# Designing a minibinder against serine acetyltransferase

A loop phenylalanine was the landmark of this site on bacterial serine acetyltransferase. Nearby lay a strand edge, several lysines and a helix rich in aromatic side chains.

Target sequence: MQLYLTRLISFCYRIYFRLFGITIPSSVTIGKNVFISKGFSAKKGTITVGAGSELLKGSVLKAYGGEINIGKKTYIGEYAVIYGHGNVWIGDNVLIAMQTTIVSSNHDIPSKHTLIRSQGDILLPVHIGNDVWIGAGAKILGNVNIGDGCVVGAGAVVTKDLPPYAIAVGVPAKIIGYRND

Starting minibinder, 70 residues: MFDFNGYKILVIYDKDDDDGILYVIIFDKDGDAVAIMSFEVDGSDDDDDRDDDRRFGILQGIKLIEEAEQ

A model of the two together, with the target as the first chain:
Amino acid sequence: MQLYLTRLISFCYRIYFRLFGITIPSSVTIGKNVFISKGFSAKKGTITVGAGSELLKGSVLKAYGGEINIGKKTYIGEYAVIYGHGNVWIGDNVLIAMQTTIVSSNHDIPSKHTLIRSQGDILLPVHIGNDVWIGAGAKILGNVNIGDGCVVGAGAVVTKDLPPYAIAVGVPAKIIGYRND
Amino acid sequence: MFDFNGYKILVIYDKDDDDGILYVIIFDKDGDAVAIMSFEVDGSDDDDDRDDDRRFGILQGIKLIEEAEQ
């Protein structure tokens, strides 16, 4: 009886997810202490997560009025943070290791006579292709296109596009090779 | 479901073996889901623990709505 009741409740909340503007199929695993927000009041944004994907403990998806689109069978590691203000697209079969940060916006650096927080946002989209591995603690900055099959080293700071199958490491990330045939 | 400032807060408990996950879903004034939070909770079958969990979830939803409207 208890097992069947738990499954019924689980099915009910998956229906709510599907019907009300955040598209996360029942095959997506949502870990503990996960935070998902499209944004409130002014510009709502969208969040879509493909079938079979995993959002692990402590991960954060904030669209801030933009779009976060995550493909199928993609793994979002523990405490990873994705800010979608300028849009973030992540493909299928992507491995985002723990504590990765993906940001899609920036602020201008004003003169010393004007507060930094008074600056508006600059929207800087991020695209990550299919079959990509982003190492633990990596930082993916805005206006970056990471091609299919890339490998990004742990702790790397990606500031520029990576062509398909590139292996990049360091701060700032530099290409050190490509995946073999 | 709990009404607050035109938003609706839905709290769902889901037991996974010995652990529990509390989902808090916020719907805006147009009825769209705008946020989902999940929390680690005790996998107890005690009704008092479930009532405490619901109260906790509602308070988290209220806090988020207030922060978003500031």
């Amino acid at each position: 009886m208890q097992l069947y009741l738990t499954r019924l409740i689980s099915f009910c909340y998956r229906i709510y997810f599907r019907l009300f503007g955040i598209t996360i199929p029942s095959s997506v695993t949502i870990g503990k202490n996960v935070f998902i927000s499209k944004g409130f009041s002014a510009k709502k944004g969208t969040i879509t997560v493909g079938a079979g994907s995993e959002l692990l403990k402590g991960s954060v998806l904030k669209a801030y009025g933009g779009e976060i689109n995550i493909g199928k069978k993609t793994y979002i590691g523990e405490y990873a943070v994705i800010y979608g203000h300028g849009n973030v697209w992540i493909g299928d079969n992507v491995l985002i290791a723990m504590q990765t940060t993906i940001v899609s916006s920036n602020h201008d650096i004003p003169s010393k006579h004007t507060l930094i927080r008074s600056q508006g946002d600059i929207l800087l989209p991020v695209h990550i292709g299919n079959d990509v591995w982003i190492g633990a603690g990596a930082k993916i900055l805005g206006n970056v296109n990471i091609g299919d099959g890339c490998v990004v080293g742990a702790g790397a700071v990606v500031t520029k596009d990576l062509p398909p199958y590139a292996i990049a490491v360091g701060v700032p990330a530099k290409i050190i090779g490509y995946r073999n045939d | 479901m709990f009404d607050f400032n035109g938003y609706k807060i839905l709290v769902i408990y889901d037991k996974d073996d010995d652990d529990g996950i509390l989902y808090v879903i916020i719907f805006d004034k147009d009825g769209d889901a705008v946020a989902i939070m999940s929390f680690e909770v005790d996998g107890s079958d005690d009704d008092d623990d479930r009532d405490d969990d619901r109260r906790f979830g509602i308070l988290q939803g209220i806090k988020l709505i207030e922060e978003a409207e500031q």

Every structure and outcome below was computed by a predictive model, and none was measured.

At the start, binder strand 4 paired with the target backbone between N33 and K38, while binder Y7, I26, V34, A35, L64 and A68 gathered around the landmark, target F40. Each trial began from the running best, and its replacements were carried forward only if the design improved.

## Strand 3 and the loop beyond it

Trial 1 made two replacements, Y to W at position 23 and F to Y at position 27. Y23 had rested on target I30, and F27 had grazed target Y16. For this binder, predicted association was favored over the starting design, and both were kept. W23 stayed on target I30, while Y27 settled against target Y16 and F20. Fuller aromatic packing probably helped, though neither replacement was tested alone.

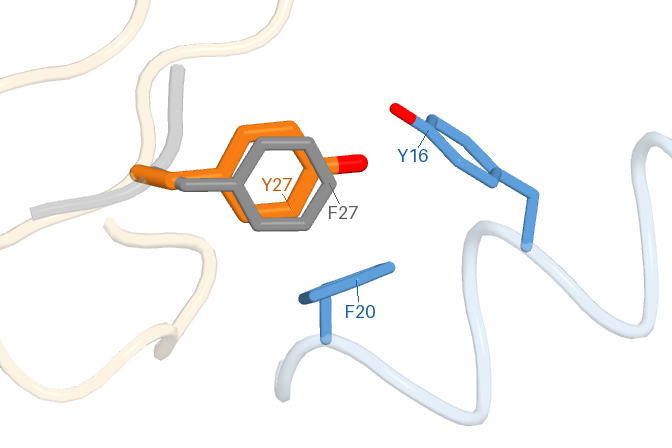
F to Y at position 27 near target Y16 and F20, with the old side chain gray, the new one orange and target residues blue. In every panel, a dashed line is a polar contact in that particular model; the description keeps to bonds found in a majority of the models.

Trial 2 combined D to P at position 19, Y to F at 27 and D to L at 32. The aspartates had formed salt bridges with target K32 and K44, respectively, and Y27 had met target Y16 and F20. The variant was predicted to bind more loosely. P19 made a backbone hydrogen bond to target K32, F27 shifted to target F17, and L32 met target F20 and K38. These contacts apparently could not repay the lost salt bridges and polar contacts lost elsewhere.

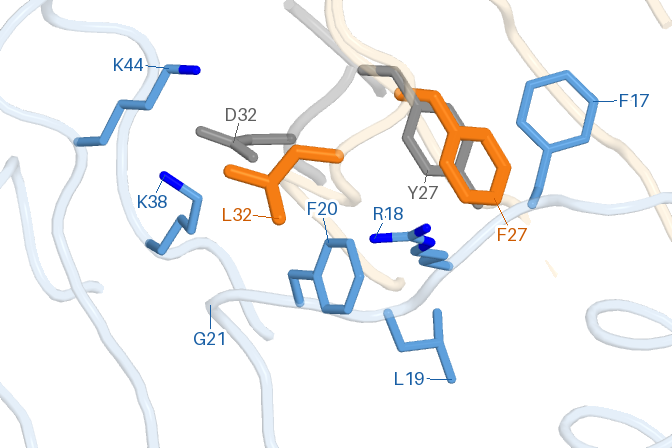
D to L at position 32 and Y to F at 27, with target F17, F20, K38 and K44.

## Around target F40

Trial 3 changed E to L at position 69, a helix residue that had brushed target S41. The computed verdict was roughly neutral. L69 found no lasting contact, suggesting a peripheral position, although binder Y7 lost its hydrogen bond to target S41.

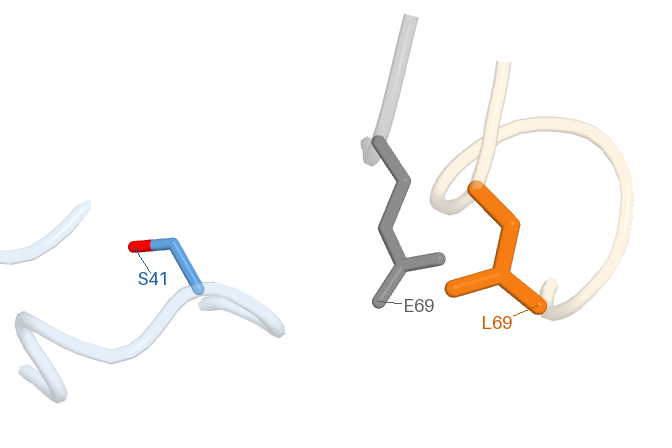
E to L at position 69, with target S41.

Trial 4 paired G to A at position 20 with V to I at 34. G20, in strand 3, had skimmed target K32; V34, in strand 4, had bonded to the backbone of target K38 and touched target F40 and K44. With these replacements, the modelled complex weakened. I34 retained those contacts, A20 had no steady partner, and binder E40 lost a salt bridge to target K57, a possible cause.

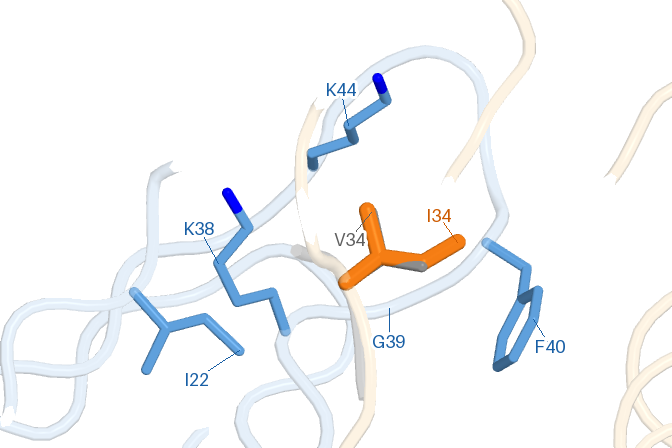
V to I at position 34, with target K38, F40 and K44.

Trial 5 changed A to W at position 35, where strand 4 had lain against target S37. The binder was now expected to bind far less readily. It could not be placed reliably, perhaps because an indole ring would not fit where a methyl group had.

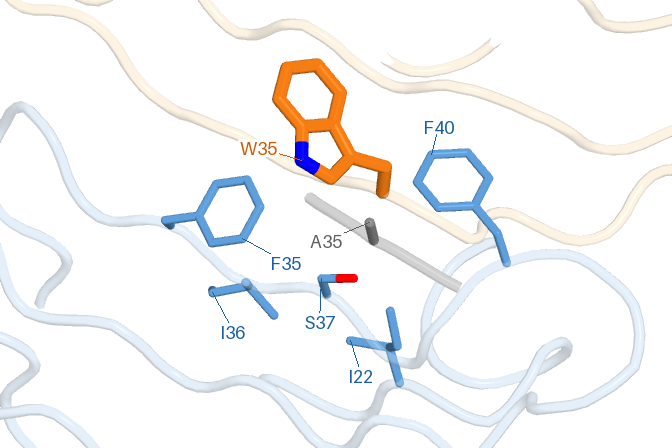
A to W at position 35, with target F35, S37 and F40.

Trial 6 combined V to L at position 34, I to W at 36 and L to W at 64. Binder V34 and I36 had paired with the backbones of target K38 and I36, and helical L64 had covered target F35 and F40. Predicted association was strongly disfavored relative to the running best. No dependable binding geometry emerged; crowding by the tryptophans was plausible but unproven.

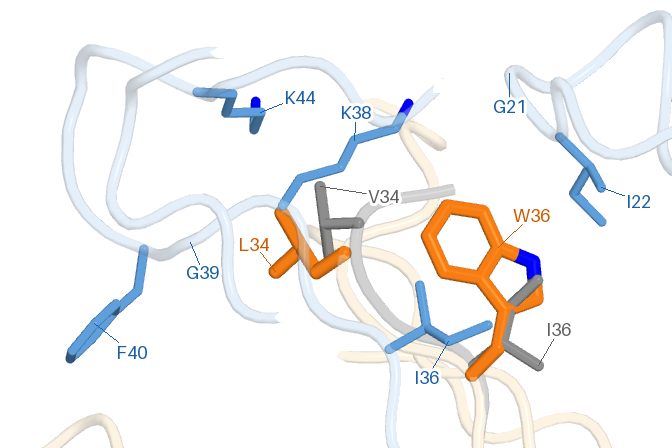
V to L at position 34 and I to W at 36, with target I22, I36, K38 and F40.

Trial 7 changed Y to I at position 7 in strand 2. The tyrosine had leaned on target F40 and hydrogen-bonded to target S41. This binder was predicted to hold the target more loosely. I7 maintained neither contact, presumably lacking the ring's reach and its hydroxyl.

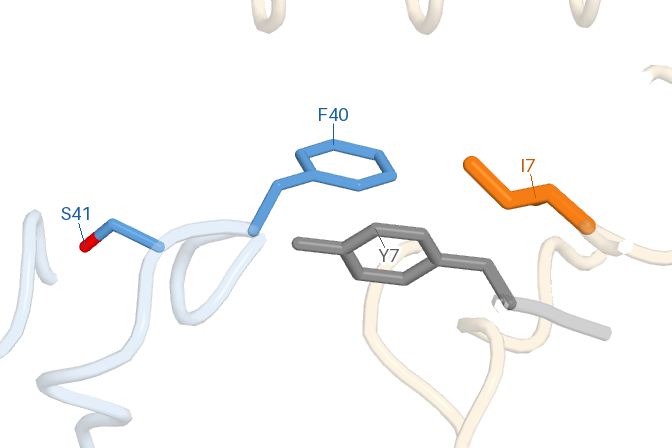
Y to I at position 7, with target F40 and S41.

Trial 8 altered the helix with L to V at position 64 and A to G at 68. Both had touched target F40, and L64 also target F35. The computed verdict was strongly destabilizing for binding, and the binder's placement was uncertain. Valine and glycine both suit helices poorly, so the helix may have loosened.

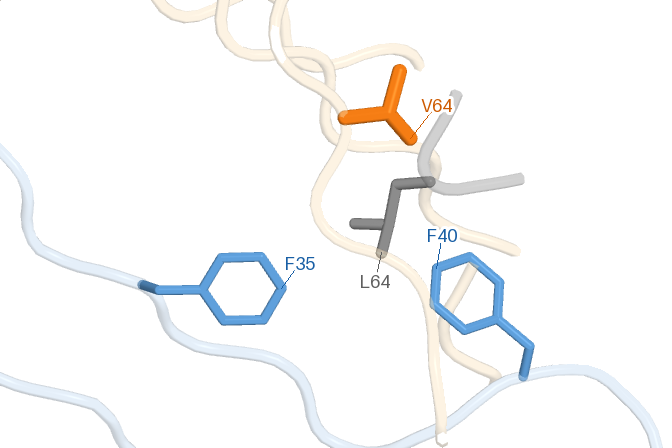
L to V at position 64, laid onto the earlier design's pose, with target F35 and F40.

## The loops and flanks

Trial 9 combined N to R at position 5, A to V at 33 and L to A at 64. In the loops, N5 had lacked a regular partner, while A33 had touched target F20 and hydrogen-bonded through its backbone to target K38. L64 had covered target F35 and F40. Owing to this set, the modelled complex strengthened, and all three were kept.

V33 reached target Y16, F17 and I22, R5 remained unengaged, and A64 retained target F35. Filling that hydrophobic patch may have outweighed several lost polar contacts, though V33 was never isolated. Leucine at 64 was evidently dispensable here, so side-chain shrinkage there was unlikely to explain trial 8 alone.

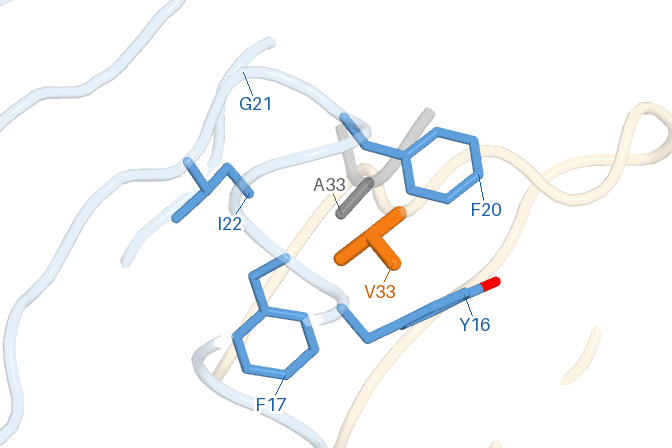
A to V at position 33, with target Y16, F17, F20 and I22.

Trial 10 changed I to M at position 21 in strand 3, which by then only grazed target K32. The binder was now predicted to bind more readily, and M21 was carried forward. It lay against that lysine, its flexible chain probably following the lysine's hydrocarbon stem better than branched isoleucine had.

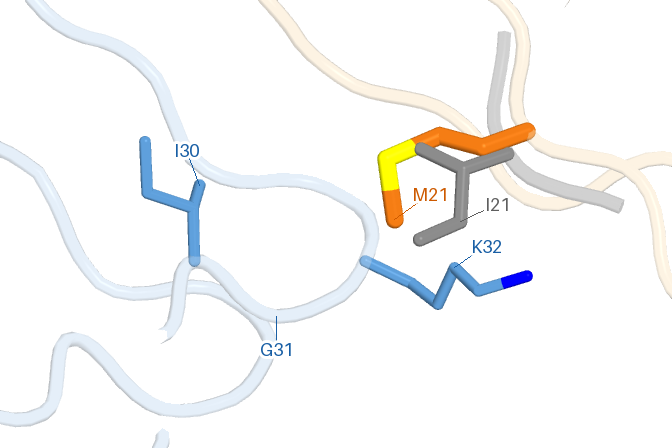
I to M at position 21, with target I30, G31 and K32.

Trial 11 combined K to L at position 15, D to E at 17 and G to N at 31. K15 had brushed target Q2 and T6, D17 target Q2, and G31 target F20. Predicted association was about on par with the running best. The new residues only skimmed target L3, T6, R7 and F20, probably too lightly to matter.

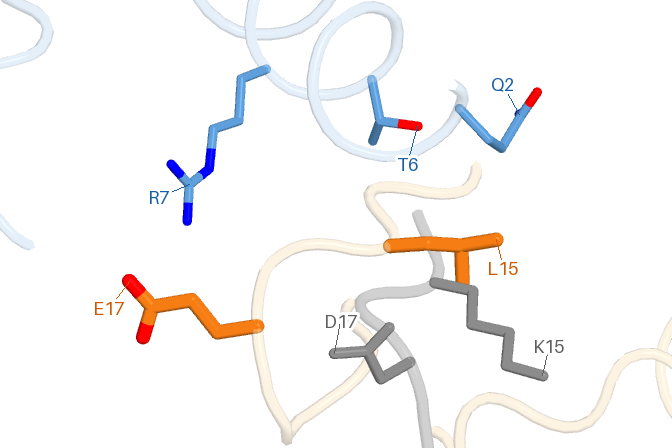
K to L at position 15 and D to E at 17, with target Q2, T6 and R7.

## Along the paired strands

Trial 12 paired I to V at position 36 with G to A at 61. Binder I36 had nestled against target F17 and I22, while helical G61 had no regular contact. Binding was predicted to be looser. V36 kept its backbone pairing but no longer reached target I22, A61 remained unengaged, and binder Y7 lost a hydrogen bond to the backbone of target F40. The shorter valine may have left a cavity.

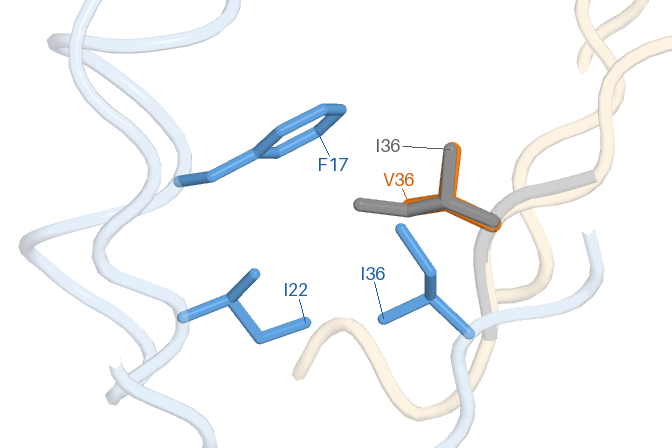
I to V at position 36, with target F17, I22 and I36.

Trial 13 made V to I at position 34 alone. The valine had made backbone hydrogen bonds to target S37 and K38 and touched target F40 and K44. The predicted verdict was essentially neutral, and valine stayed. I34 preserved all these contacts, suggesting that trial 4 had suffered from A20 or the combination, although the surrounding design had since changed.

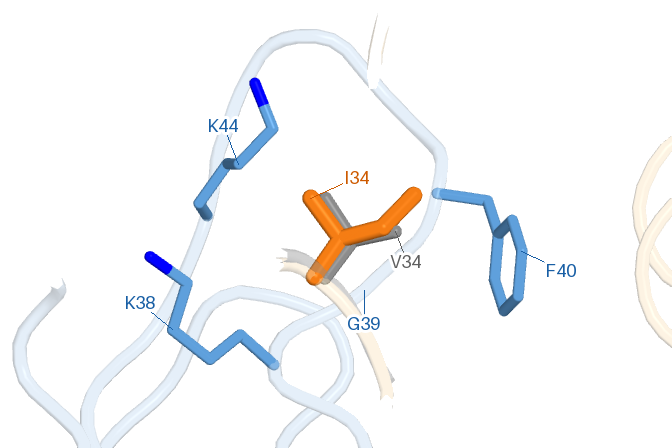
V to I at position 34, with target K38, G39, F40 and K44.

Trial 14 paired E to D at position 40 with A to F at 68. E40 had lain along target K32, and A68 against target F40. With this pair, the modelled complex weakened greatly. D40 nevertheless formed a salt bridge with target K32, and F68 met target F40 and S41, so the contacts did not explain the loss.

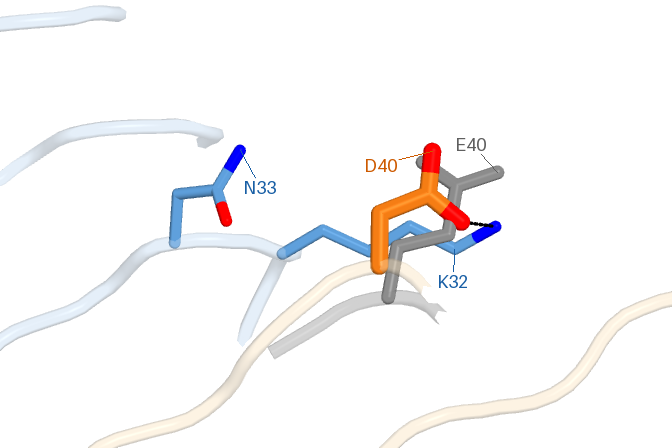
E to D at position 40, with target K32 and N33.

## Across the binder's sheet

Trial 15 changed L to E at position 10 in strand 2, where leucine had just reached target Y13. The binder was now expected to bind more readily, and E10 was kept. It both pressed against and hydrogen-bonded to that tyrosine, while binder G31 gained a backbone hydrogen bond to target Y16. The carboxylate probably gave the hydroxyl of target Y13 a partner that leucine could not.

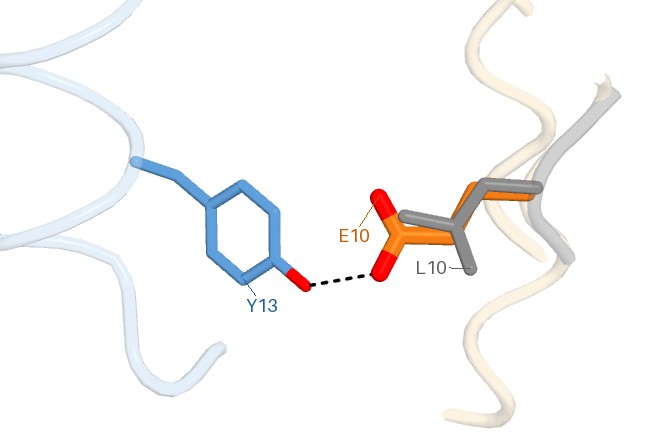
L to E at position 10, with target Y13.

Trial 16 changed I to Y at position 12, another strand 2 neighbor of target Y13. Predicted association was disfavored relative to the running best. Y12 touched the same residue, so the contacts gave no clear reason; the larger ring may have fitted less well.

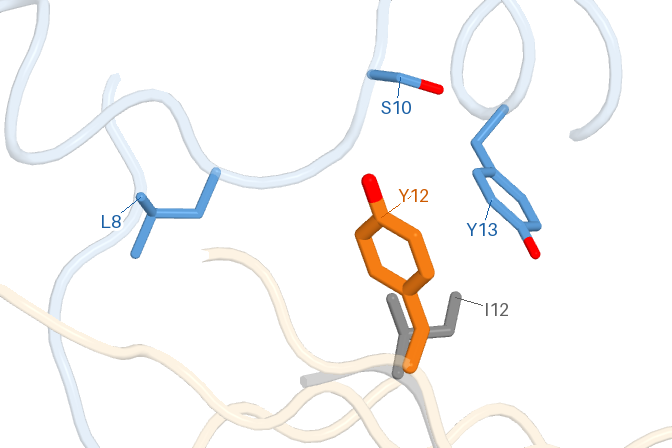
I to Y at position 12, with target L8, S10 and Y13.

Trial 17 paired V to M at position 34 with S to F at 38. V34 had contacted target S37, K38, F40 and K44, and the S38 hydroxyl had bonded to the backbone of target G31, N33 and V34. The variant was predicted to bind more loosely. M34 preserved the valine's contacts. F38 kept the strand pairing and met target I30 and V34, but the hydroxyl's bonds vanished and binder W23 left target I30. Covering backbone polar groups without a partner was a likely cost.

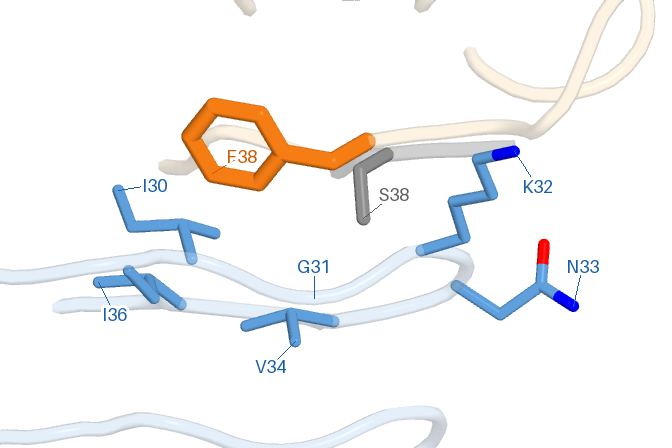
S to F at position 38, with target I30, G31, N33 and V34.

## The whole interface

The best design came from trial 15 and was predicted to bind far better than the start. It carried R5, E10, M21, W23, Y27, V33 and A64.

Final sequence: MFDFRGYKIEVIYDKDDDDGMLWVIIYDKDGDVVAIMSFEVDGSDDDDDRDDDRRFGILQGIKAIEEAEQ

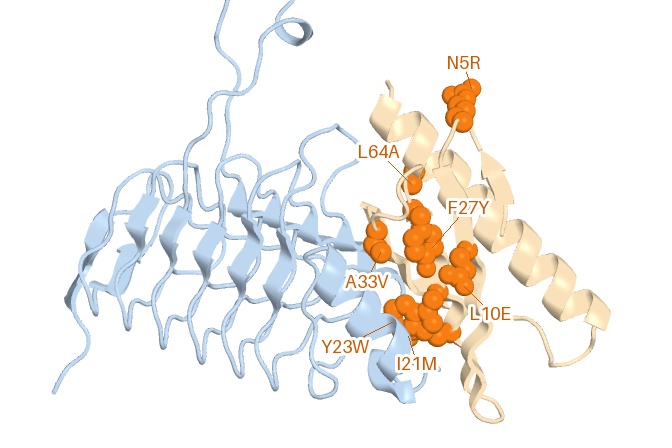
The final complex, with the target pale blue, the binder pale orange and side chains that differ from the start as orange spheres.

The predictions favored a binder that paired strand 4 with the target's strand edge, using valine or isoleucine at 34, small alanine at 35, isoleucine at 36 and hydrogen-bonding serine at 38. Around target F40, they favored tyrosine at 7, accompanied by I26 and a compact A68. Facing the target's aromatic helix, they preferred a hydrogen-bond acceptor at 10 and isoleucine at 12, and beside target K32, a flexible methionine at 21. W23, Y27 and V33 supplied hydrophobic packing, though their support came only from combined replacements.

The predictions argued against bulk at 35, tyrosine at 12 and losing the tyrosine at 7. Less certainly, because other replacements came along, they also disfavored resizing 36 or 68, removing the hydroxyl at 38 and giving up salt bridges to the target's lysines.